Researcher: The target is the ABC transporter domain of PotA, the spermidine/putrescine import ATP-binding protein of Pseudomonas fluorescens.

Target sequence: VSIRSVRKVYGDPHSGPVALKNIDLDIRDNEFFTLLGPSGCGKTTLLRMIAGFEFPTQGEILLYGENIADRPPFERPVNTVFQHYALFPHMTLAENLAFGLESRPMGQVLSKAQIDERVREMLALVQMERFAARKPNQLSGGQQQRIALARALAPHPKVLLLDEPLSALDLKLRQAMREELKAIQAKTGITFIFVTHDQEEALTLSDRIAVLSEGEVQQVGRPEEIYEQPRNRFVADFI

Starting minibinder, 68 residues: DYERVFRDYSVEQRLVLINDISRAGVLDLREVRRVLRRFARLRSRGRLPAAYVRRILVRFLRAYEAAQ

Predicted structure:
């Protein structure tokens, strides 16, 4: 994913609040990439624009060399997991994972057997095989997060966006889920774009981190580089 | 009843589910594109009502189920 001179202004383009000033960023294939910053820094706005739920005011967003900035979300090879997980509460876990696999307008129609196999694969990936017939309200927050992740991975996206996915979990569960997220990214080879304000999550999970503040990228680098060689006082103080 | 089922979902949760239904491919894609572009424009202006997003989610889910 390449972010090319992206600007976002809400309301009046000339006088409205500027959420992103001029963002240039390259995110590699098969990378666990983290957007780190305080509330209001622009990280969630950038994530929404990659997902297609927001339009940039200026600039381009490229995926595999193609500008996707004006494509609707359902045409992007991108799925999103938000802080509050989005499952169909009236469907079982198996039904949630199968949803959307039953009709594939982009030319891939899966048989019933192929869908069932994919559902089993996804349940196994997140260690939830025994709970296929349960509904979301029968699960803990950590179990719901696992299913939301599995559901987002089921259609084979190129990019998974994670918007503060651990922030609603207690500290003990949060630490366990960090390890699981890293392992799943390594197993799937999918590009993860992880949005957080938590420095420990960024430093422990990421291949690279972009530190954002006030709609600008302050530094991009490996965790050890960000921690040991902060480029400016903001990064040094924030970390 | 679907209104009640999704009442406590955030706008973000509703948008994810709307997108998932749209990918299922049983809806008129021109209408879906128009609605999602309208959502993005309204959000850019700070005017995307949560109730509107919920009504669209319910409408899309009912249309999906009718096509099954």
């Amino acid at each position: 994913v390449s972010i090319r001179s992206v600007r976002k202004v809400y309301g009046d383009p000339h006088s409205g609040p500027v959420a992103l000033k001029n963002i240039d960023l390259d995110i590699r294939d098969n990378e666990f990439f983290t957007l780190l910053g305080p509330s209001g820094c622009g990280k969630t706005t950038l994530l929404r624009m990659i997902a297609g739920f927001e339009f940039p005011t200026q600039g381009e967003i490229l995926l595999y060399g193609e500008n996707i900035a004006d494509r609707p979300p359902f045409e992007r090879p991108v799925n999103t997991v938000f802080q509050h997980y989005a499952l169909f509460p009236h469907m079982t876990l198996a039904e949630n994972l199968a949803f959307g696999l039953e009709s594939r307008p982009m030319g891939q129609v899966l048989s019933k057997a192929q869908i069932d196999e994919r559902v089993r694969e996804m349940l196994a990936l997140v260690q939830m095989e025994r709970f296929a017939a349960r509904k979301p309200n029968q699960l803990s927050g950590g179990q719901q997060q696992r299913i939301a992740l599995a559901r987002a991975l089921a259609p084979h996206p190129k990019v998974l966006l994670l918007d503060e996915p651990l922030s609603a979990l207690d500290l003990k569960l949060r630490q366990a889920m960090r390890e699981e997220l890293k392992a799943i990214q390594a197993k799937t080879g999918i590009t993860f774009i992880f949005v957080t304000h938590d420095q420990e999550e960024a430093l422990t999970l990421s291949d690279r981190i972009a530190v954002l503040s006030e709609g600008e990228v302050q530094q991009v680098g490996r965790p050890e580089e960000i921690y040991e060689q902060p480029r400016n006082r903001f990064v040094a103080d924030f970390i | 009843d679907y209104e009640r089922v999704f009442r406590d979902y955030s706008v973000e949760q509703r948008l994810v589910l709307i997108n998932d239904i749209s990918r299922a491919g049983v809806l008129d894609l021109r209408e879906v594109r128009r609605v999602l572009r309208r959502f993005a424009r309204l959000r850019s202006r700070g005017r995307l009502p949560a109730a509107y997003v919920r009504r669209i989610l319910v409408r899309f889910l009912r249309a999906y189920e009718a096509a099954q």

How does it sit?

Modeller: The structures and every change in binding are computed, with nothing measured. The binder's second helix lies across the target's Phe53, Phe74, Phe82, Phe88 and Phe99, with salt bridges to target Arg48 and Arg151. Its third helix covers the target's Phe55, Pro73 and Phe74, while the first reaches Pro89 and the fourth Phe99. This design is our initial reference.

Researcher: Take phenylalanine in place of Tyr9 and tryptophan in place of Glu65. Tyr9, in a binder loop, hydrogen-bonds to the target's Leu87 backbone and rests on Pro89; Glu65 grazes target His90.

Modeller: Predicted affinity decreases sharply, and no reliable placement emerges. Phenylalanine lacks tyrosine's hydrogen-bonding hydroxyl, a plausible cause, though the bulky tryptophan may contribute.

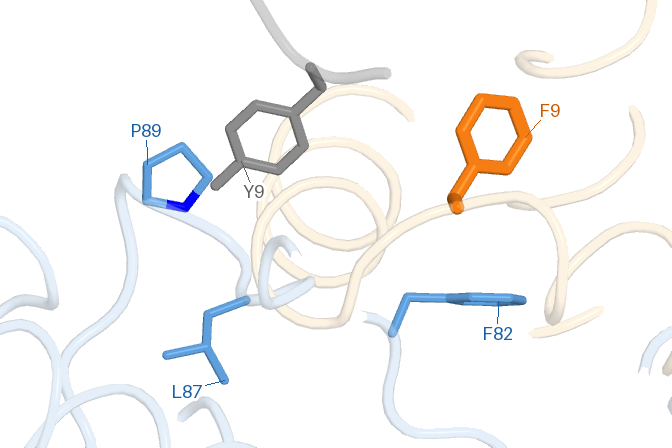
Phenylalanine in place of Tyr9, laid onto the earlier pose by target Leu87 and Pro89, with the old side chain gray, the new orange and target residues blue. The close-ups each come from a single predicted structure, whose polar contacts are dashed; the discussion ignores those that don't recur across predictions.

Researcher: What about histidine in place of both Asn19 and Val32? Asn19 touches the target's Phe53, Pro73 and Phe74 and bonds to the Phe74 backbone; Val32 also meets Phe74.

Modeller: The mutant is predicted to bind much more weakly. His19 loses Phe74, His32 only brushes it, and binder Arg23 loses its bonds to the target's Pro73 and Val78 backbone. The rings may crowd this patch.

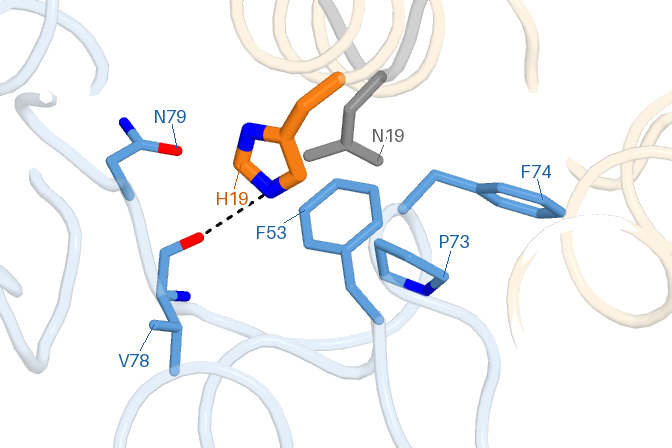
Histidine in place of Asn19, near target Phe53, Pro73 and Phe74.

Researcher: And alanine in place of Asp20, with leucine in place of Ala63? Asp20 pairs with target Arg151 and touches Phe99; Ala63 has no stable partner.

Modeller: That is predicted to impair binding severely, leaving the binder's position uncertain. Alanine cannot balance the arginine's charge, which is the likelier explanation, although the leucine is not tested alone.

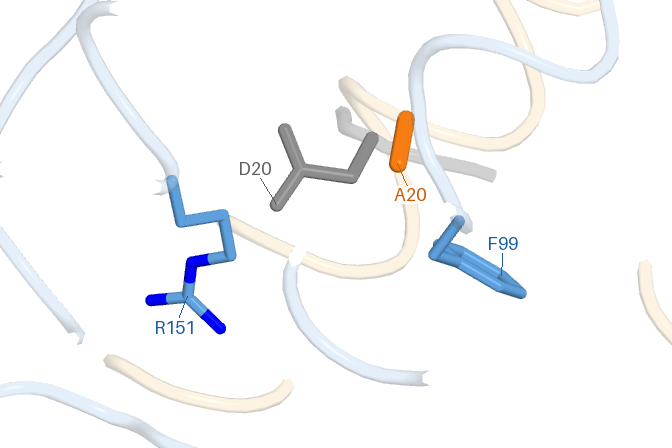
Alanine in place of Asp20, by target Phe99 and Arg151.

Researcher: Suppose alanine in place of Asp20 comes with glutamate in place of Gln13, which bonds to the target's His84 and Tyr85 backbone and touches Ala86.

Modeller: Predicted affinity again decreases greatly, without a dependable pose. Glutamate cannot donate hydrogen bonds as glutamine does, but losing the Asp20 salt bridge might suffice.

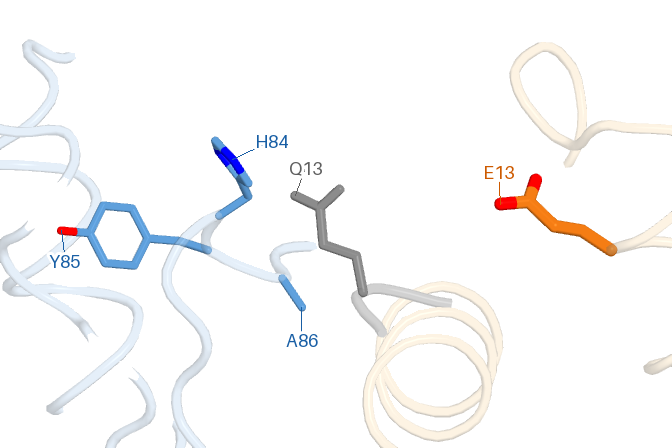
Glutamate in place of Gln13, laid onto the earlier pose by target His84, Tyr85 and Ala86.

Researcher: What does phenylalanine in place of Leu36 do? That third-helix leucine lies against the target's Pro73 and Phe74.

Modeller: It is predicted to improve binding, and this mutant becomes the reference. Phe36 keeps both partners and adds target Phe53 and Pro72, although binder Gln13 loses its bond to target His84. The broader ring probably covers this aromatic, proline-rich surface more fully.

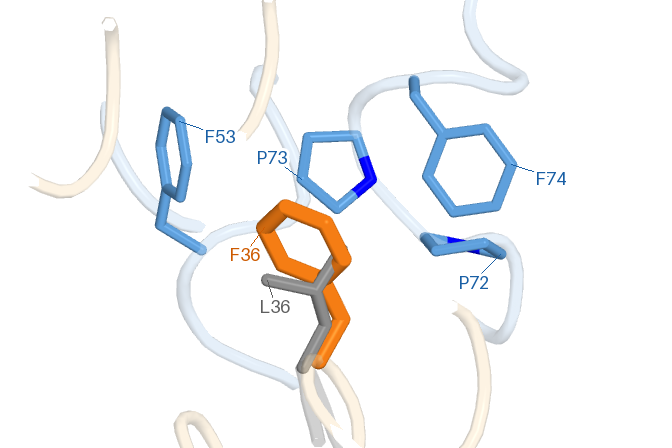
Phenylalanine in place of Leu36, among target Phe53, Pro72, Pro73 and Phe74.

Researcher: How about arginine in place of Ile21, which nestles against the target's Phe88 and Phe99?

Modeller: This substitution alone is predicted to impair binding heavily, and no convincing complex forms. It likely forces a charge into a site suited to a hydrophobic side chain.

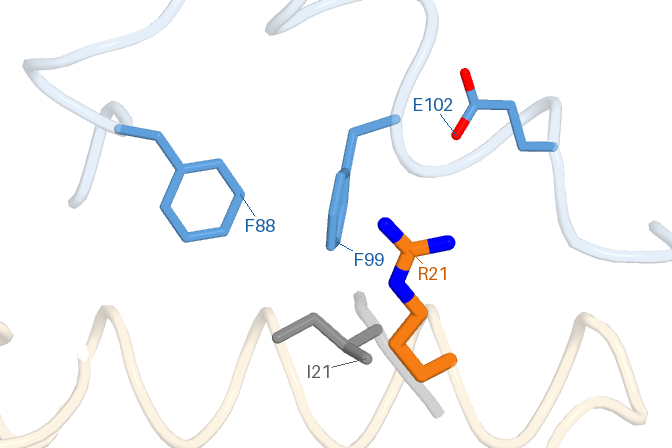
Arginine in place of Ile21, near target Phe88 and Phe99.

Researcher: Consider alanine in place of Tyr9, methionine in place of Leu15, threonine in place of Arg23 and aspartate in place of Ser44. On the target, Tyr9 holds Leu87 and Pro89, Leu15 touches Phe53, and Ser44 bonds to Lys8 and Gly11. Arg23 bonds to Asn79 and the backbone of Pro73, Arg76 and Val78.

Modeller: The mutant is predicted to bind far more weakly, with no trustworthy pose. Threonine is presumably too short for arginine's hydrogen-bond network, and alanine removes the tyrosine ring, but the causes cannot be separated.

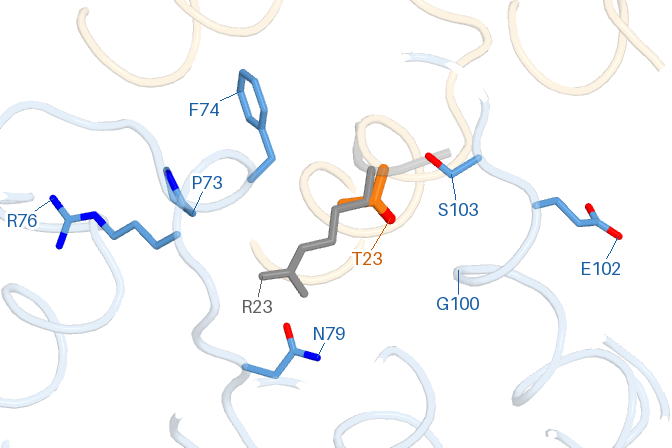
Threonine in place of Arg23, near target Pro73, Phe74, Arg76 and Asn79.

Researcher: Take tryptophan in place of Tyr2, tyrosine in place of Arg45, arginine in place of Tyr64 and lysine in place of Glu65. Tyr2 and, faintly, Glu65 touch target His90; Arg45 bonds to the target's Gly11 backbone, and Tyr64 leans on its Phe99.

Modeller: Predicted affinity decreases steeply, and the placement is too uncertain for contacts to explain why. Several edges of the interface change together.

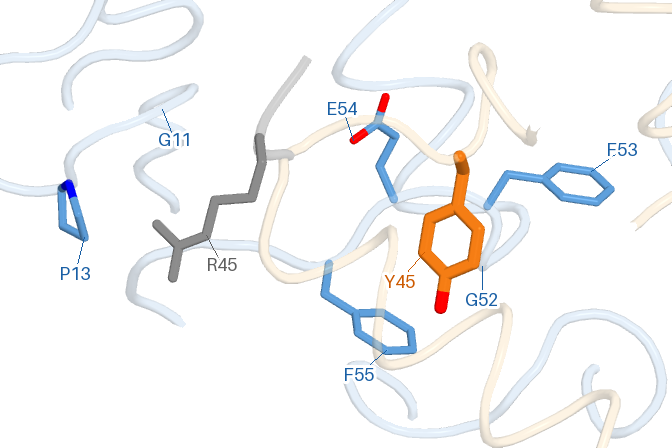
Tyrosine in place of Arg45, laid onto the earlier pose near target Gly11 and Phe55.

Researcher: And phenylalanine in place of Leu17, which sits on the target's Ala86, Leu87 and Phe88?

Modeller: That is predicted to impair binding. The ring keeps those partners and binder Gln13 regains its bond to target His84, but binder Ile21 loses target Phe88. Extra bulk here may displace neighbouring packing.

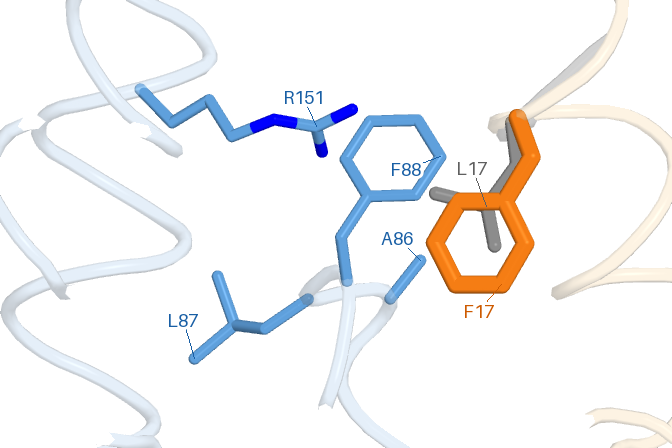
Phenylalanine in place of Leu17, against target Ala86, Leu87 and Phe88.

Researcher: What about aspartate in place of Ser10, a loop residue with no lasting contact, and arginine in place of Val32, on target Phe74?

Modeller: Predicted affinity increases, so both enter the reference. Asp10 hydrogen-bonds to target His84, and Arg32 stays on Phe74, which binder Arg33 no longer touches. The new bond may help, as may arginine lying along the aromatic ring.

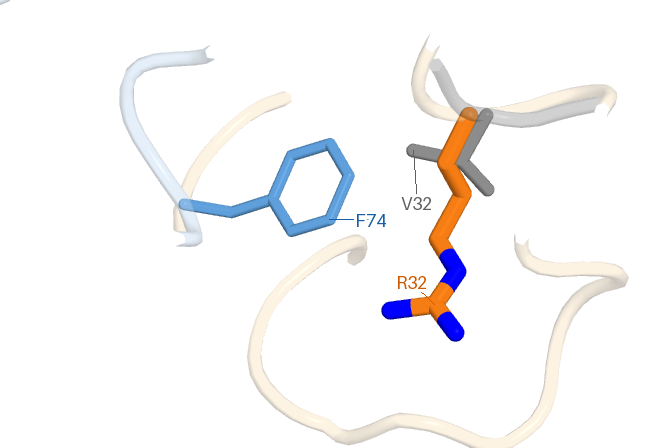
Arginine in place of Val32, beside target Phe74.

Researcher: Consider valine in place of Asn19, isoleucine in place of Ser22, phenylalanine in place of Arg32 and methionine in place of Arg37. The first three all touch target Phe74, and Arg37 lies on target Phe55.

Modeller: Together they are predicted to impair binding greatly. The packing partners all remain, and position 19 loses its backbone bond, but that hardly explains so large a drop. Making this face more hydrophobic evidently guarantees nothing.

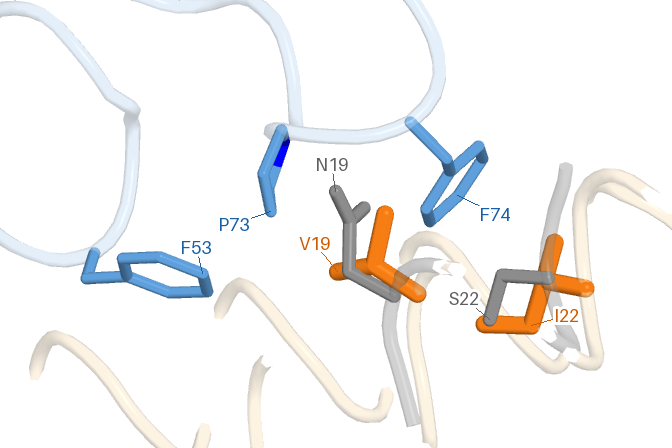
Valine in place of Asn19 and isoleucine in place of Ser22, by target Phe53, Pro73 and Phe74.

Researcher: How about alanine in place of Asp10, glycine in place of Arg33, glutamine in place of Ala40 and leucine in place of Glu65? On the target, Asp10 bonds to His84, Arg33 pairs with Glu75, Ala40 touches Phe55, and Glu65 skims His90 and Met91.

Modeller: This mutant is predicted to bind more weakly. Gln40 gains a bond to the target's Gly52 backbone and wider packing, but the His84 bond and Glu75 salt bridge disappear. Those losses may outweigh the gain, and glycine can also destabilize a helix.

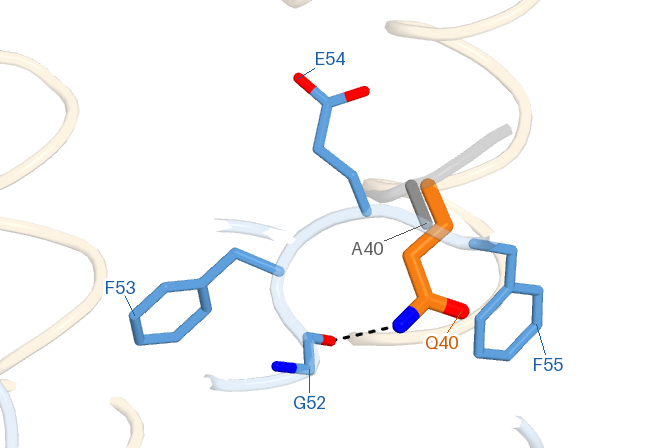
Glutamine in place of Ala40, by target Gly52, Phe53, Glu54 and Phe55.

Researcher: Take serine in place of Asn19, alanine in place of both Leu61 and Glu65, and glutamate in place of Gln68. Asn19 sits by target Pro73 and Phe74, and Leu61 on target Phe88 and Phe99; the others make only glancing contact.

Modeller: Predicted affinity decreases markedly. Ser19 retains only target Phe53, neither alanine holds a contact, and Glu68 approaches the like-charged target Glu102. Lost packing and repulsion could both contribute.

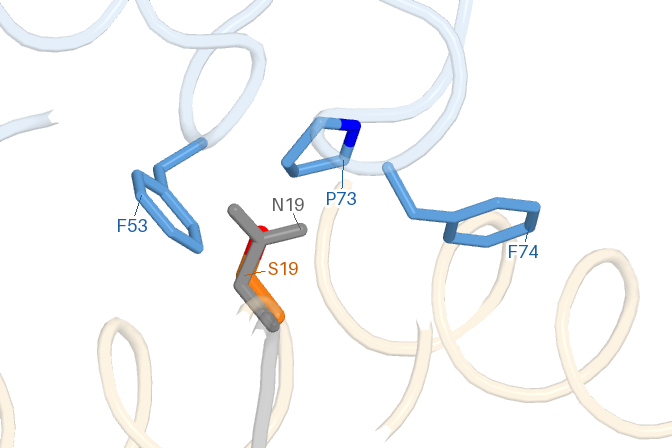
Serine in place of Asn19, near target Phe53, Pro73 and Phe74.

Researcher: What about aspartate in place of Glu12, tyrosine in place of Arg32, methionine in place of Phe36 and glutamate in place of Ser44? On the target, Glu12 pairs with Arg48, Arg32 and Phe36 share Phe74, and Ser44 bonds to Lys8 and Gly11.

Modeller: The mutant is predicted to bind much more weakly. Asp12 keeps its salt bridge, Glu44 forms one with target Lys8, and Tyr32 bonds to the target's Phe74 backbone. Met36 loses Phe74, which may matter, though the contacts do not clearly account for the result.

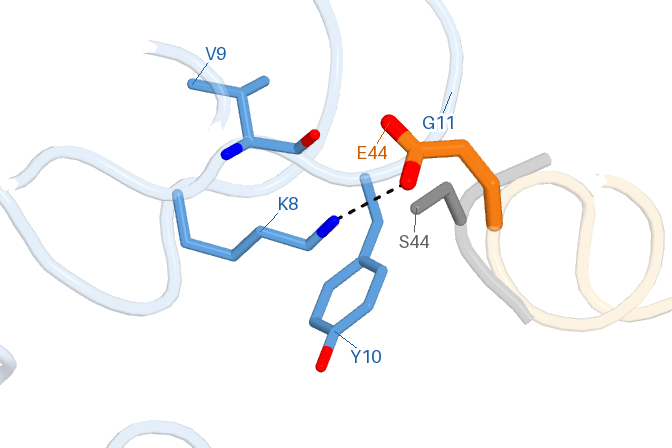
Glutamate in place of Ser44, by target Lys8 and Gly11.

Researcher: Consider leucine in place of Val5, threonine in place of Asn19, glutamine in place of Ala24 and valine in place of Ile56. Val5 touches target Pro89, Asn19 bonds to the target's Phe74 backbone, Ala24 grazes target Gly100, Ser103 and Arg104, and Ile56 has no regular partner.

Modeller: The set is predicted to improve binding and becomes the reference. Leu5 extends to target His90, while Gln24 lies on target Phe99 and bonds to its backbone; either could help. Thr19 stays on target Pro73 and Phe74 without the old hydrogen bond, so that bond appears dispensable. Val56 remains off the interface.

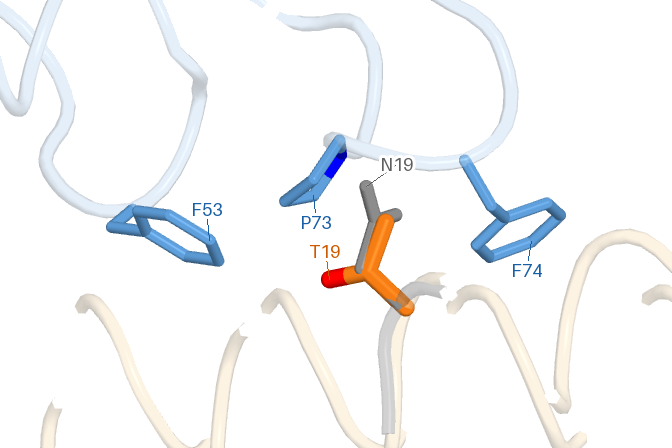
Threonine in place of Asn19, by target Phe53, Pro73 and Phe74.

Researcher: And valine in place of Ile21, with alanine in place of Ser22? Ile21 meets target Phe88 and Phe99, and Ser22 target Phe74.

Modeller: Predicted affinity is essentially unchanged, so the reference stands. Both smaller residues keep their partners. Valine probably preserves the hydrophobic character that arginine lacks at position 21.

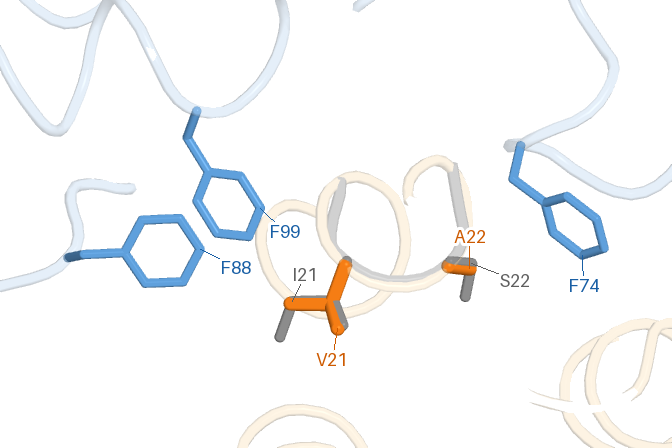
Valine in place of Ile21 and alanine in place of Ser22, by target Phe74, Phe88 and Phe99.

Researcher: What about histidine in place of Tyr9, which holds target Leu87 and Pro89, and phenylalanine in place of Arg45, now just brushing target Gly11?

Modeller: That is predicted to impair binding drastically, with no credible placement. Histidine may be too short to reach the Leu87 backbone. Every Tyr9 replacement fares badly, though always alongside other substitutions.

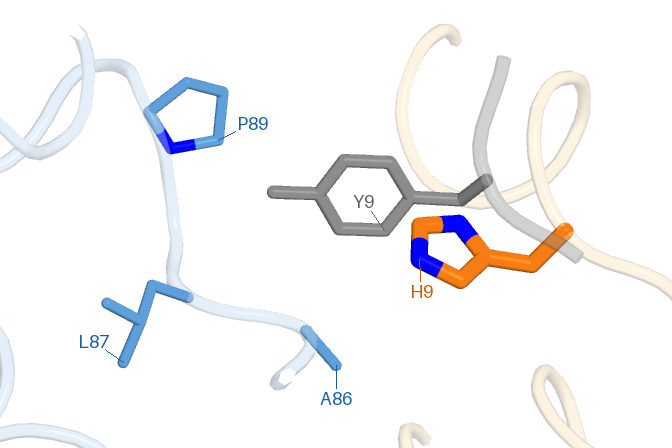
Histidine in place of Tyr9, near target Ala86, Leu87 and Pro89.

Researcher: Which design is best overall?

Modeller: The one carrying Leu5, Asp10, Thr19, Gln24, Arg32, Phe36 and Val56. It is predicted to bind far more tightly than the start, with a confidently modelled interface.

Final sequence: DYERLFRDYDVEQRLVLITDISRQGVLDLRERRRVFRRFARLRSRGRLPAAYVRRVLVRFLRAYEAAQ

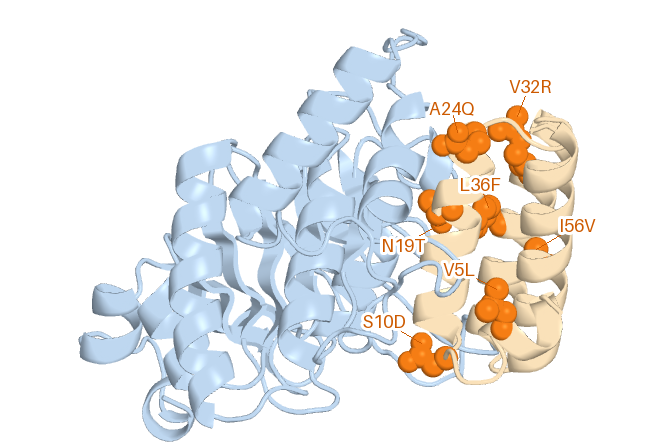
The final complex, with the target pale blue, the binder pale orange and side chains differing from the start as orange spheres.

Researcher: So what does this target want from a binder?

Modeller: The predictions favor hydrophobic packing framed by specific polar contacts. Single substitutions give the clearest guidance: phenylalanine at binder position 36 against the target's Pro73 and Phe74, leucine rather than phenylalanine at 17, and no arginine at 21, where isoleucine or valine suits target Phe88 and Phe99.

Combined substitutions suggest keeping binder Tyr9 for the target's Leu87 backbone, Asp20 for its Arg151, and Arg23 for the backbone around Arg76. The best design also offers aspartate at 10 to target His84, glutamine at 24 to target Phe99, leucine at 5 to target His90, and threonine at 19 and arginine at 32 to target Phe74, though their separate contributions are unknown. More tentatively, the predictions favor avoiding rings at binder position 32 and negative charge near target Glu102.